Engineer: The target is a GNAT family N-acetyltransferase: MYIEYKRLTEKELDTFIEMRINQLREEGAKEEIDLVPALKEYYTHHMADGTFVSWLAFDGEKIIGTSGMSFVEKPPYFGCPSGRIGLLSSMFTDPEYRRKGIARELLSRVVKDAREYGCGTIQITASDMGVKLYTDFGFVHNGNFMQYKL

The starting design is a 79-residue minibinder: SKMSEEDLKMAYKVMERTLDEFLDGYEPGELTEEQEVTVINLAFESFIAHLIENDYEFDEEDLEEFRKEIFRRGYAYLN

The two are predicted to dock like this:
Amino acid sequence: MYIEYKRLTEKELDTFIEMRINQLREEGAKEEIDLVPALKEYYTHHMADGTFVSWLAFDGEKIIGTSGMSFVEKPPYFGCPSGRIGLLSSMFTDPEYRRKGIARELLSRVVKDAREYGCGTIQITASDMGVKLYTDFGFVHNGNFMQYKL
Amino acid sequence: SKMSEEDLKMAYKVMERTLDEFLDGYEPGELTEEQEVTVINLAFESFIAHLIENDYEFDEEDLEEFRKEIFRRGYAYLN
Repeated sequence: MYIEYKRLTEKELDTFIEMRINQLREEGAKEEIDLVPALKEYYTHHMADGTFVSWLAFDGEKIIGTSGMSFVEKPPYFGCPSGRIGLLSSMFTDPEYRRKGIARELLSRVVKDAREYGCGTIQITASDMGVKLYTDFGFVHNGNFMQYKL
Repeated sequence: SKMSEEDLKMAYKVMERTLDEFLDGYEPGELTEEQEVTVINLAFESFIAHLIENDYEFDEEDLEEFRKEIFRRGYAYLN
């Protein structure tokens, strides 16, 4: 088995969007709106200006894993003087390909991209807190987060 | 329970996916009993966060049933 890692380009974007929606569906999304147009606009825009990056794992022509990173800016603070934050998203590995180091490789690649972008920190959603992959990689819990839904 | 039969079915599918994501990679005997409780609790918090983010409405009775079931499945997964 040979796994090849490539950066997401426009060629794979339609498939990538399908995979993203499927992941959201598996997380319980009710799909009351069509998210495809919004995702296509987001990825097209932010891939073009370099504020979204993704790595894909291939087994032949089949995409069997993804990682994604959005770069956002907040007002600088002492914990992150650049104000640049990497938001990790779209981490997926095909169940038949687990425990082969694929997810860690995909993660390592987007972390490198975040470092080169000048991010001071990388964040995951609270719903990913405690996932073994991230804990083993070195992510730590920071529970400074409350939500008010609009 | 305030959840529809359809929503309950989907919630338990989300629970299964969440457990698989959190518990994948542990070998039998790798975790102490206390560590098992800790990681299953984190999976539970993640599971509930998914339900809230996706506008599922559940009451305290639903929450208690979810807690009981995720621990039952989590222990089975790790053993």

Where do they meet?

Analyst: All structures and binding effects here are inferred by computation, not observed. Binder helix 1 lies against the target's Glu26 to Lys30 stretch, Arg98, Arg99 and Met129 to Val131. Helix 2 reaches target Glu27 to Ala29, Ser127, Gln147 and Lys149.

Engineer: Do the replacements F22V and G25Y make a better or a worse binder?

Analyst: Binder Phe22 rests on target Met129, Gly130 and Val131, while loop residue Gly25 grazes target Arg99 and Lys132. A worse binder is predicted, so the start remains the current lead. No reliable pose emerges to explain why.

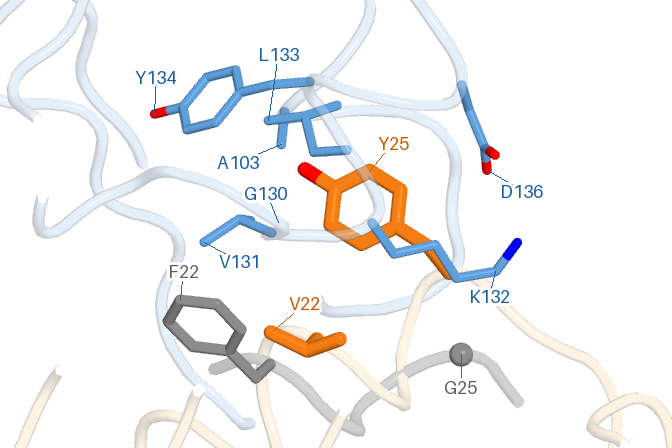
G25Y and F22V laid onto the earlier pose near target Gly130 to Tyr134, with old side chains gray, new ones orange and target residues blue. Only one of the repeated predictions is pictured each time, with dashes for its possible hydrogen bonds; the discussion ignores those that don't recur across predictions.

Engineer: Does the variant with F22Y and S46L outperform the current lead?

Analyst: This step changes Phe22 along with Ser46 in helix 2, which hydrogen-bonds to the backbone of target Ser127. Predicted performance is on par, and neither is kept. Tyr22 bonds to the target's Gly130 backbone, while Leu46 only leans on Ser127, so one bond may offset the other.

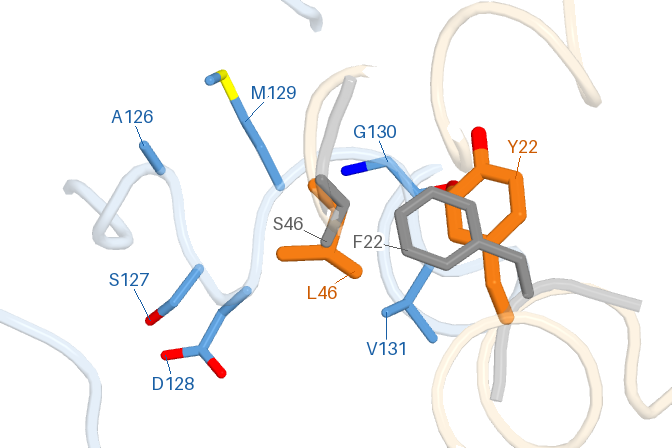
F22Y and S46L beside target Ala126 to Val131.

Engineer: How do E21W and V39N alter recognition?

Analyst: Glu21 in helix 1 touches target Val131 and sits near the like-charged Asp128; Val39 in helix 2 has no lasting contact. Predicted recognition is about unchanged, so the start stays. Trp21 spreads over target Ser127 to Val131, but salt bridges to target Glu27 and Arg98 disappear elsewhere, perhaps cancelling the gain.

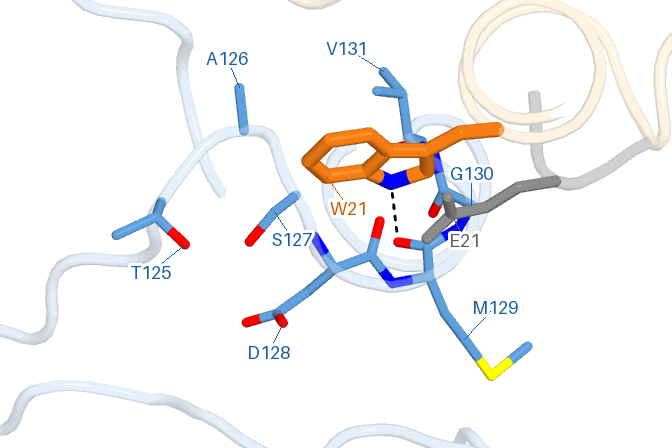
E21W beside target Thr125 to Val131.

Engineer: Does E21R with F22V raise, lower or preserve binding?

Analyst: Both old residues touch target Val131. The pair raises predicted binding and becomes the current lead. Val22 makes a backbone hydrogen bond with Val131, while Arg21 only brushes the target. Removing a negative charge near target Asp128 plausibly helps, though neither replacement is tested alone.

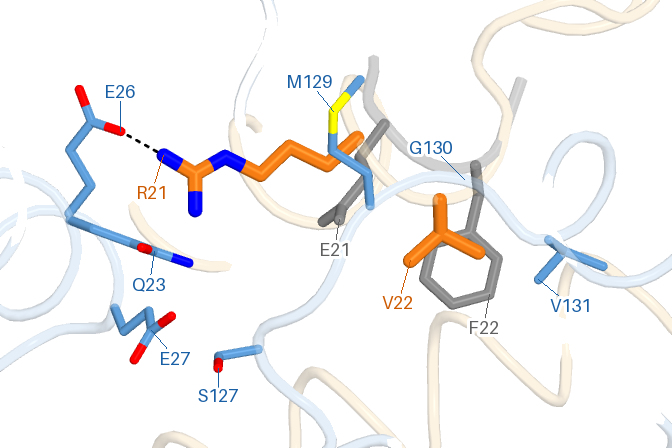
F22V and E21R near target Glu27, Ser127 and Met129 to Val131.

Engineer: Is the binder better or worse with A49S and I52R?

Analyst: In helix 2, Ala49 lightly touches target Ala126, and Ile52 skims target Gln147 and Lys149. It is predicted to be far worse, and both are dropped. The variant cannot be placed reliably, and those light contacts don't explain so large a loss.

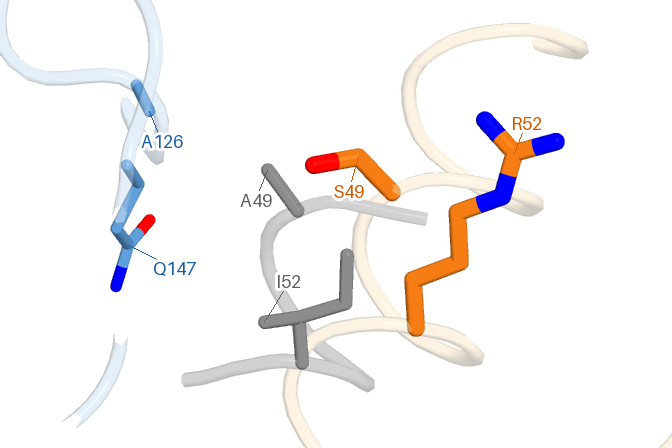
I52R and A49S near target Ala126 and Gln147.

Engineer: Is it correct that M10R with H50L outperforms the current lead?

Analyst: Met10 in helix 1 grazes target Gly28; His50 in helix 2 lies against target Glu27 and Ser127. Correct, by prediction, and both carry forward. Arg10 brushes target Gly28 and Lys30, and Leu50 stays against Glu27. Leucine may fit more easily there, but the contacts show no clear cause.

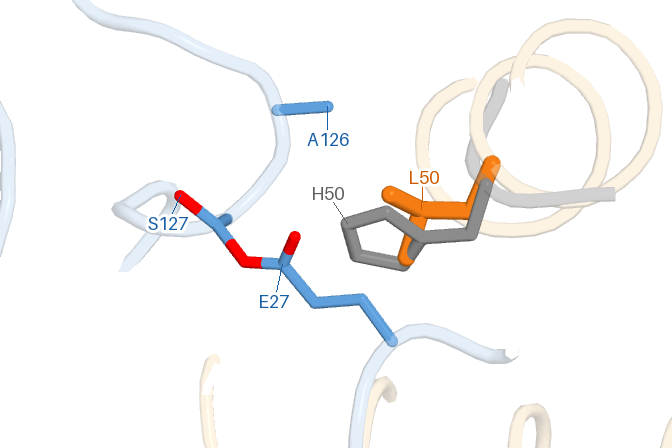
H50L beside target Glu27, Ala126 and Ser127.

Engineer: What happens to recognition with R17K and N54I?

Analyst: Arg17 in helix 1 rests on target Glu26. Asn54 in helix 2 hydrogen-bonds to the target's Glu27 backbone and touches Gly28 and Ala29. Predicted recognition worsens greatly, so the lead holds. There is no dependable pose, but isoleucine's side chain cannot make that bond, which may contribute.

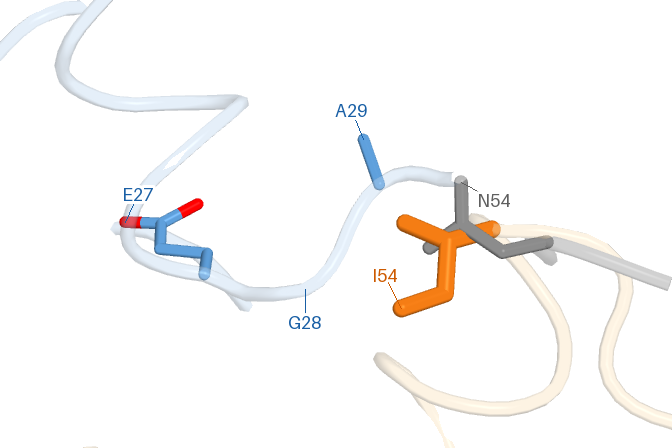
N54I beside target Glu27, Gly28 and Ala29.

Engineer: Does G25W raise, lower or preserve binding?

Analyst: In the current lead, Gly25 bonds through its backbone to target Arg99. The replacement raises predicted binding and is kept. Trp25 lies across target Val131, Lys132 and Leu133. As the only change it earns the credit, probably because its broad ring covers nonpolar surface that glycine cannot reach.

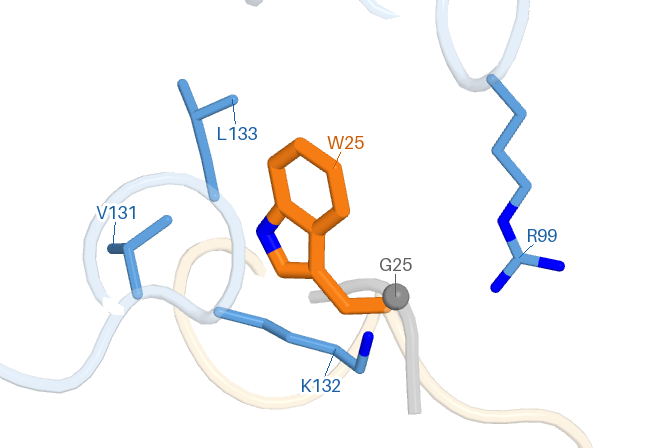
G25W near target Arg99, Val131, Lys132 and Leu133.

Engineer: Would D7E and S46I give a better or a worse binder?

Analyst: Asp7 in helix 1 forms a salt bridge with target Lys30. Ser46 now bonds to the target's Ala126 backbone and touches Met129. A far worse one is predicted, and neither is adopted. Glu7 keeps the bridge, but Ile46 retains only the Met129 contact, and binder Arg21 loses its bond to target Ser127. A branched side chain without a hydroxyl may disturb this polar patch.

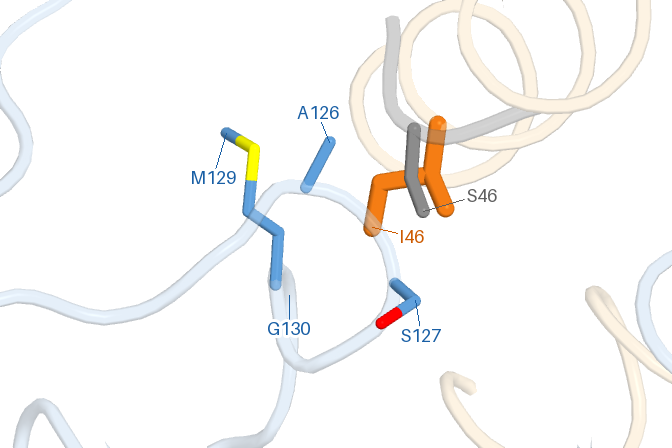
S46I near target Ala126, Ser127, Met129 and Gly130.

Engineer: Does S46V with L50Y outperform the current lead?

Analyst: Ser46 holds that same backbone bond, and Leu50, a turn away, contacts target Glu27, Ala126 and Ser127. No, it is predicted to underperform by a wide margin, so the lead stands. Crowding and the missing hydroxyl are possible causes, with no trustworthy pose to confirm them.

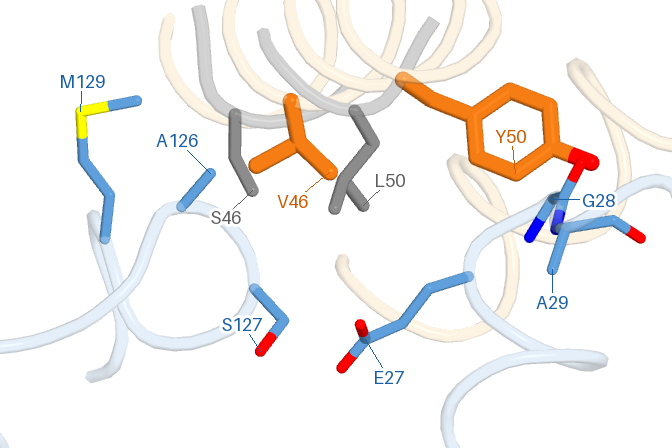
S46V and L50Y laid onto the earlier pose near target Glu27, Ala126, Ser127 and Met129.

Engineer: How do E45Q and L50R change recognition?

Analyst: Glu45 in helix 2 skims target Met129 and His141, and Leu50 sits between target Glu27 and Ser127. Recognition is predicted to worsen, so both are set aside. Gln45 settles on Met129, and Arg50 bonds to the Ser127 backbone as binder Arg21 loses its bond there. The arginines may compete.

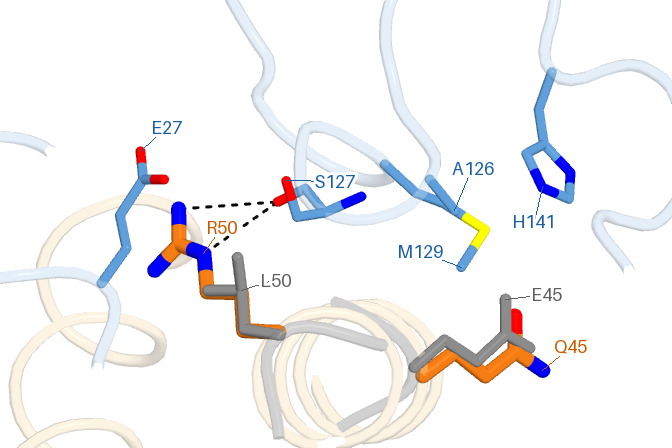
L50R and E45Q near target Glu27, Ser127, Met129 and His141.

Engineer: Is binding raised, lowered or preserved by R17F and D24Y?

Analyst: Arg17 touches target Glu26, and Asp24, also in helix 1, forms salt bridges with target Arg98 and Arg99. Predicted binding is raised, making this the current lead. Phe17 covers target Glu26 and Glu27. Tyr24 gives up the bridges but keeps the packing against Arg98 and a backbone bond to Arg99, and binder Arg21 gains a bridge to target Glu27. The rings may suit the carbon stems of these charged side chains.

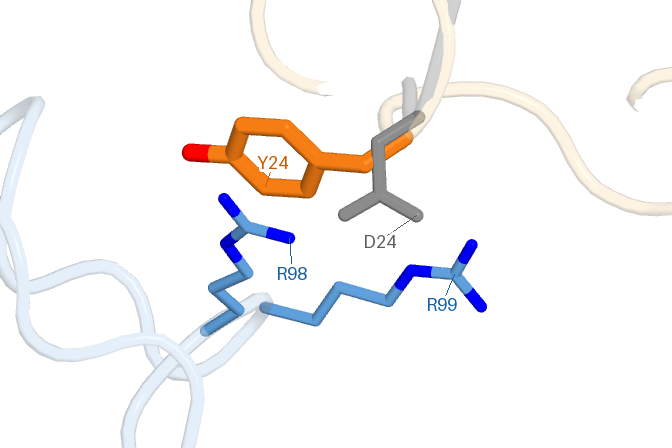
D24Y beside target Arg98 and Arg99.

Engineer: Do R10Q and Y56T make it a better or a worse binder?

Analyst: Arg10 and loop residue Tyr56 both lean on target Lys30, and Tyr56 also bonds to the target's Gly28 backbone. Worse, the predictions say, so the lead is retained. Both new residues make only glancing contact, and binder Asp7 loses its bridge to Lys30. The longer side chains probably help position that lysine.

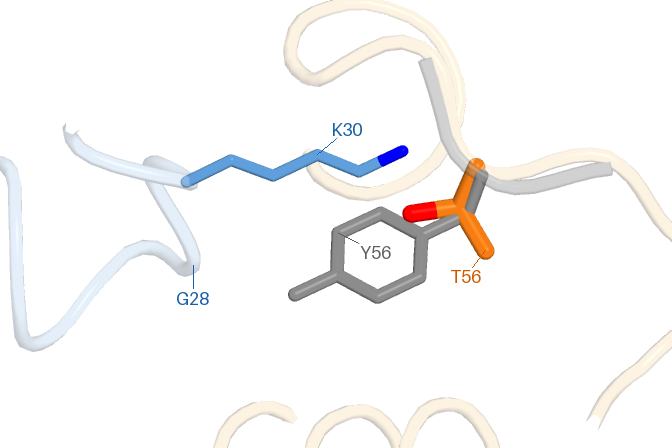
Y56T beside target Gly28 and Lys30.

Engineer: Does the S46A and A49R variant beat the current lead?

Analyst: Here Ser46 bonds to the target's Ser127 backbone, and Ala49 rests on target Ala126. No, it is predicted to underperform and is dropped. Ala46 hardly makes contact, while Arg49 reaches target Phe145. Binder Arg21 loses its links to target Glu27, Ser127 and Asp128, suggesting a disrupted polar network.

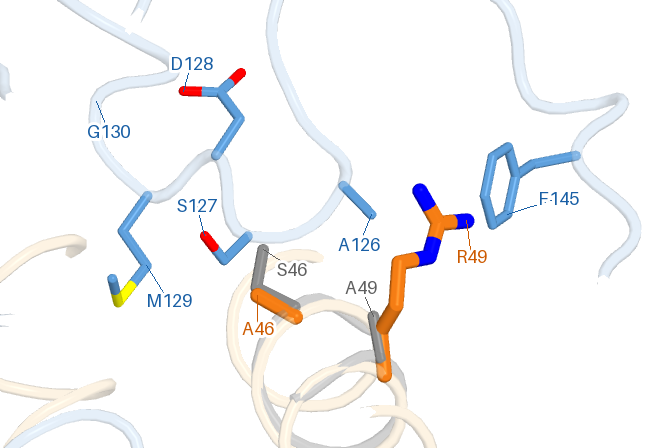
S46A and A49R near target Ala126 to Gly130 and Phe145.

Engineer: How is recognition altered by F17Y and E53N?

Analyst: Phe17 lies over target Glu26 and Glu27, and Glu53 in helix 2 hydrogen-bonds to target Gln147. Modelled recognition is essentially unchanged, and the lead stays. Tyr17 and Asn53 preserve those contacts, which likely explains the tolerance.

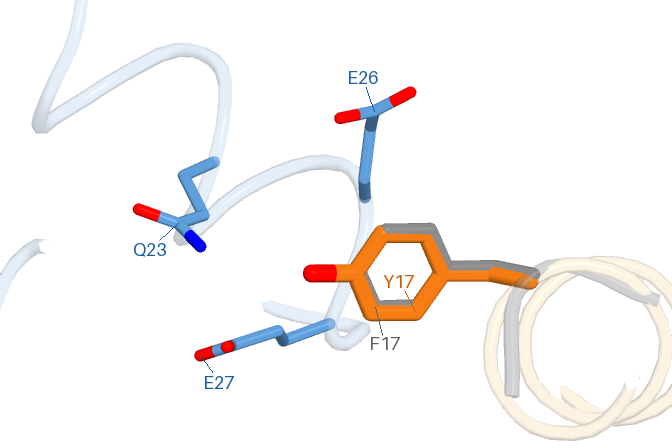
F17Y near target Gln23, Glu26 and Glu27.

Engineer: Do Y24D and S46A raise, lower or preserve binding?

Analyst: Tyr24 lies along target Arg98, and Ser46 bonds to target Ser127. They lower predicted binding sharply, and neither is kept. Asp24 regains a bridge to Arg98, but Ala46 loses the bond, and binder Arg21 again loses its polar partners. That recurrence suggests serine supports Arg21, though losing the tyrosine may also cost.

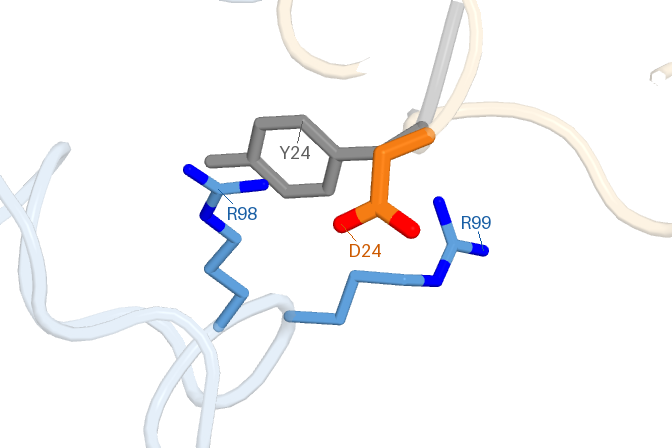
Y24D beside target Arg98 and Arg99.

Engineer: Which design ranks highest overall?

Analyst: The one carrying M10R, R17F, E21R, F22V, D24Y, G25W and H50L. It has a confidently modelled interface and is predicted to bind far better than the start: SKMSEEDLKRAYKVMEFTLDRVLYWYEPGELTEEQEVTVINLAFESFIALLIENDYEFDEEDLEEFRKEIFRRGYAYLN

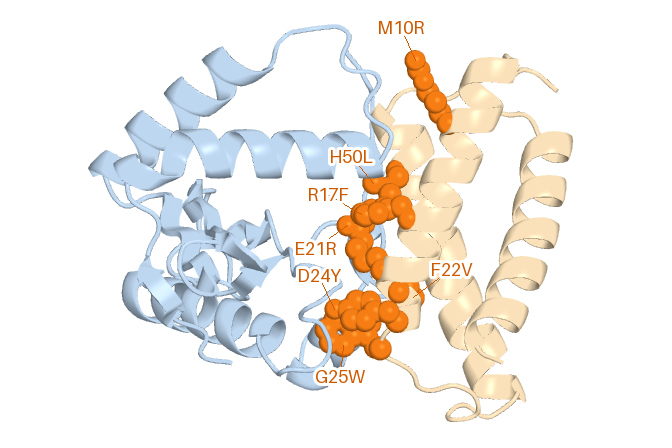
The final complex, with the target pale blue, the binder pale orange and side chains that differ from the start as orange spheres.

Engineer: What does this target want from a binder?

Analyst: The clearest predicted preference is tryptophan at binder position 25, over target Val131 to Leu133. The rest comes from paired replacements and is less certain. The predictions favor an aromatic ring at 17 against target Glu26 and Glu27, tyrosine at 24 against target Arg98, and arginine at 21 between target Glu27 and Asp128, with valine beside it at 22.

On helix 2 they favor serine at 46 for bonding to the target backbone, alanine at 49 and leucine at 50. They also favor keeping binder Asp7, Arg10, Asn54 and Tyr56 around the target's Glu27 to Lys30 stretch.

They disfavor variants with alanine, valine or isoleucine at 46, although leucine there is tolerated alongside F22Y. Variants with serine or arginine at 49, tyrosine or arginine at 50, or no backbone-binding side chain at 54 or 56 also rank lower.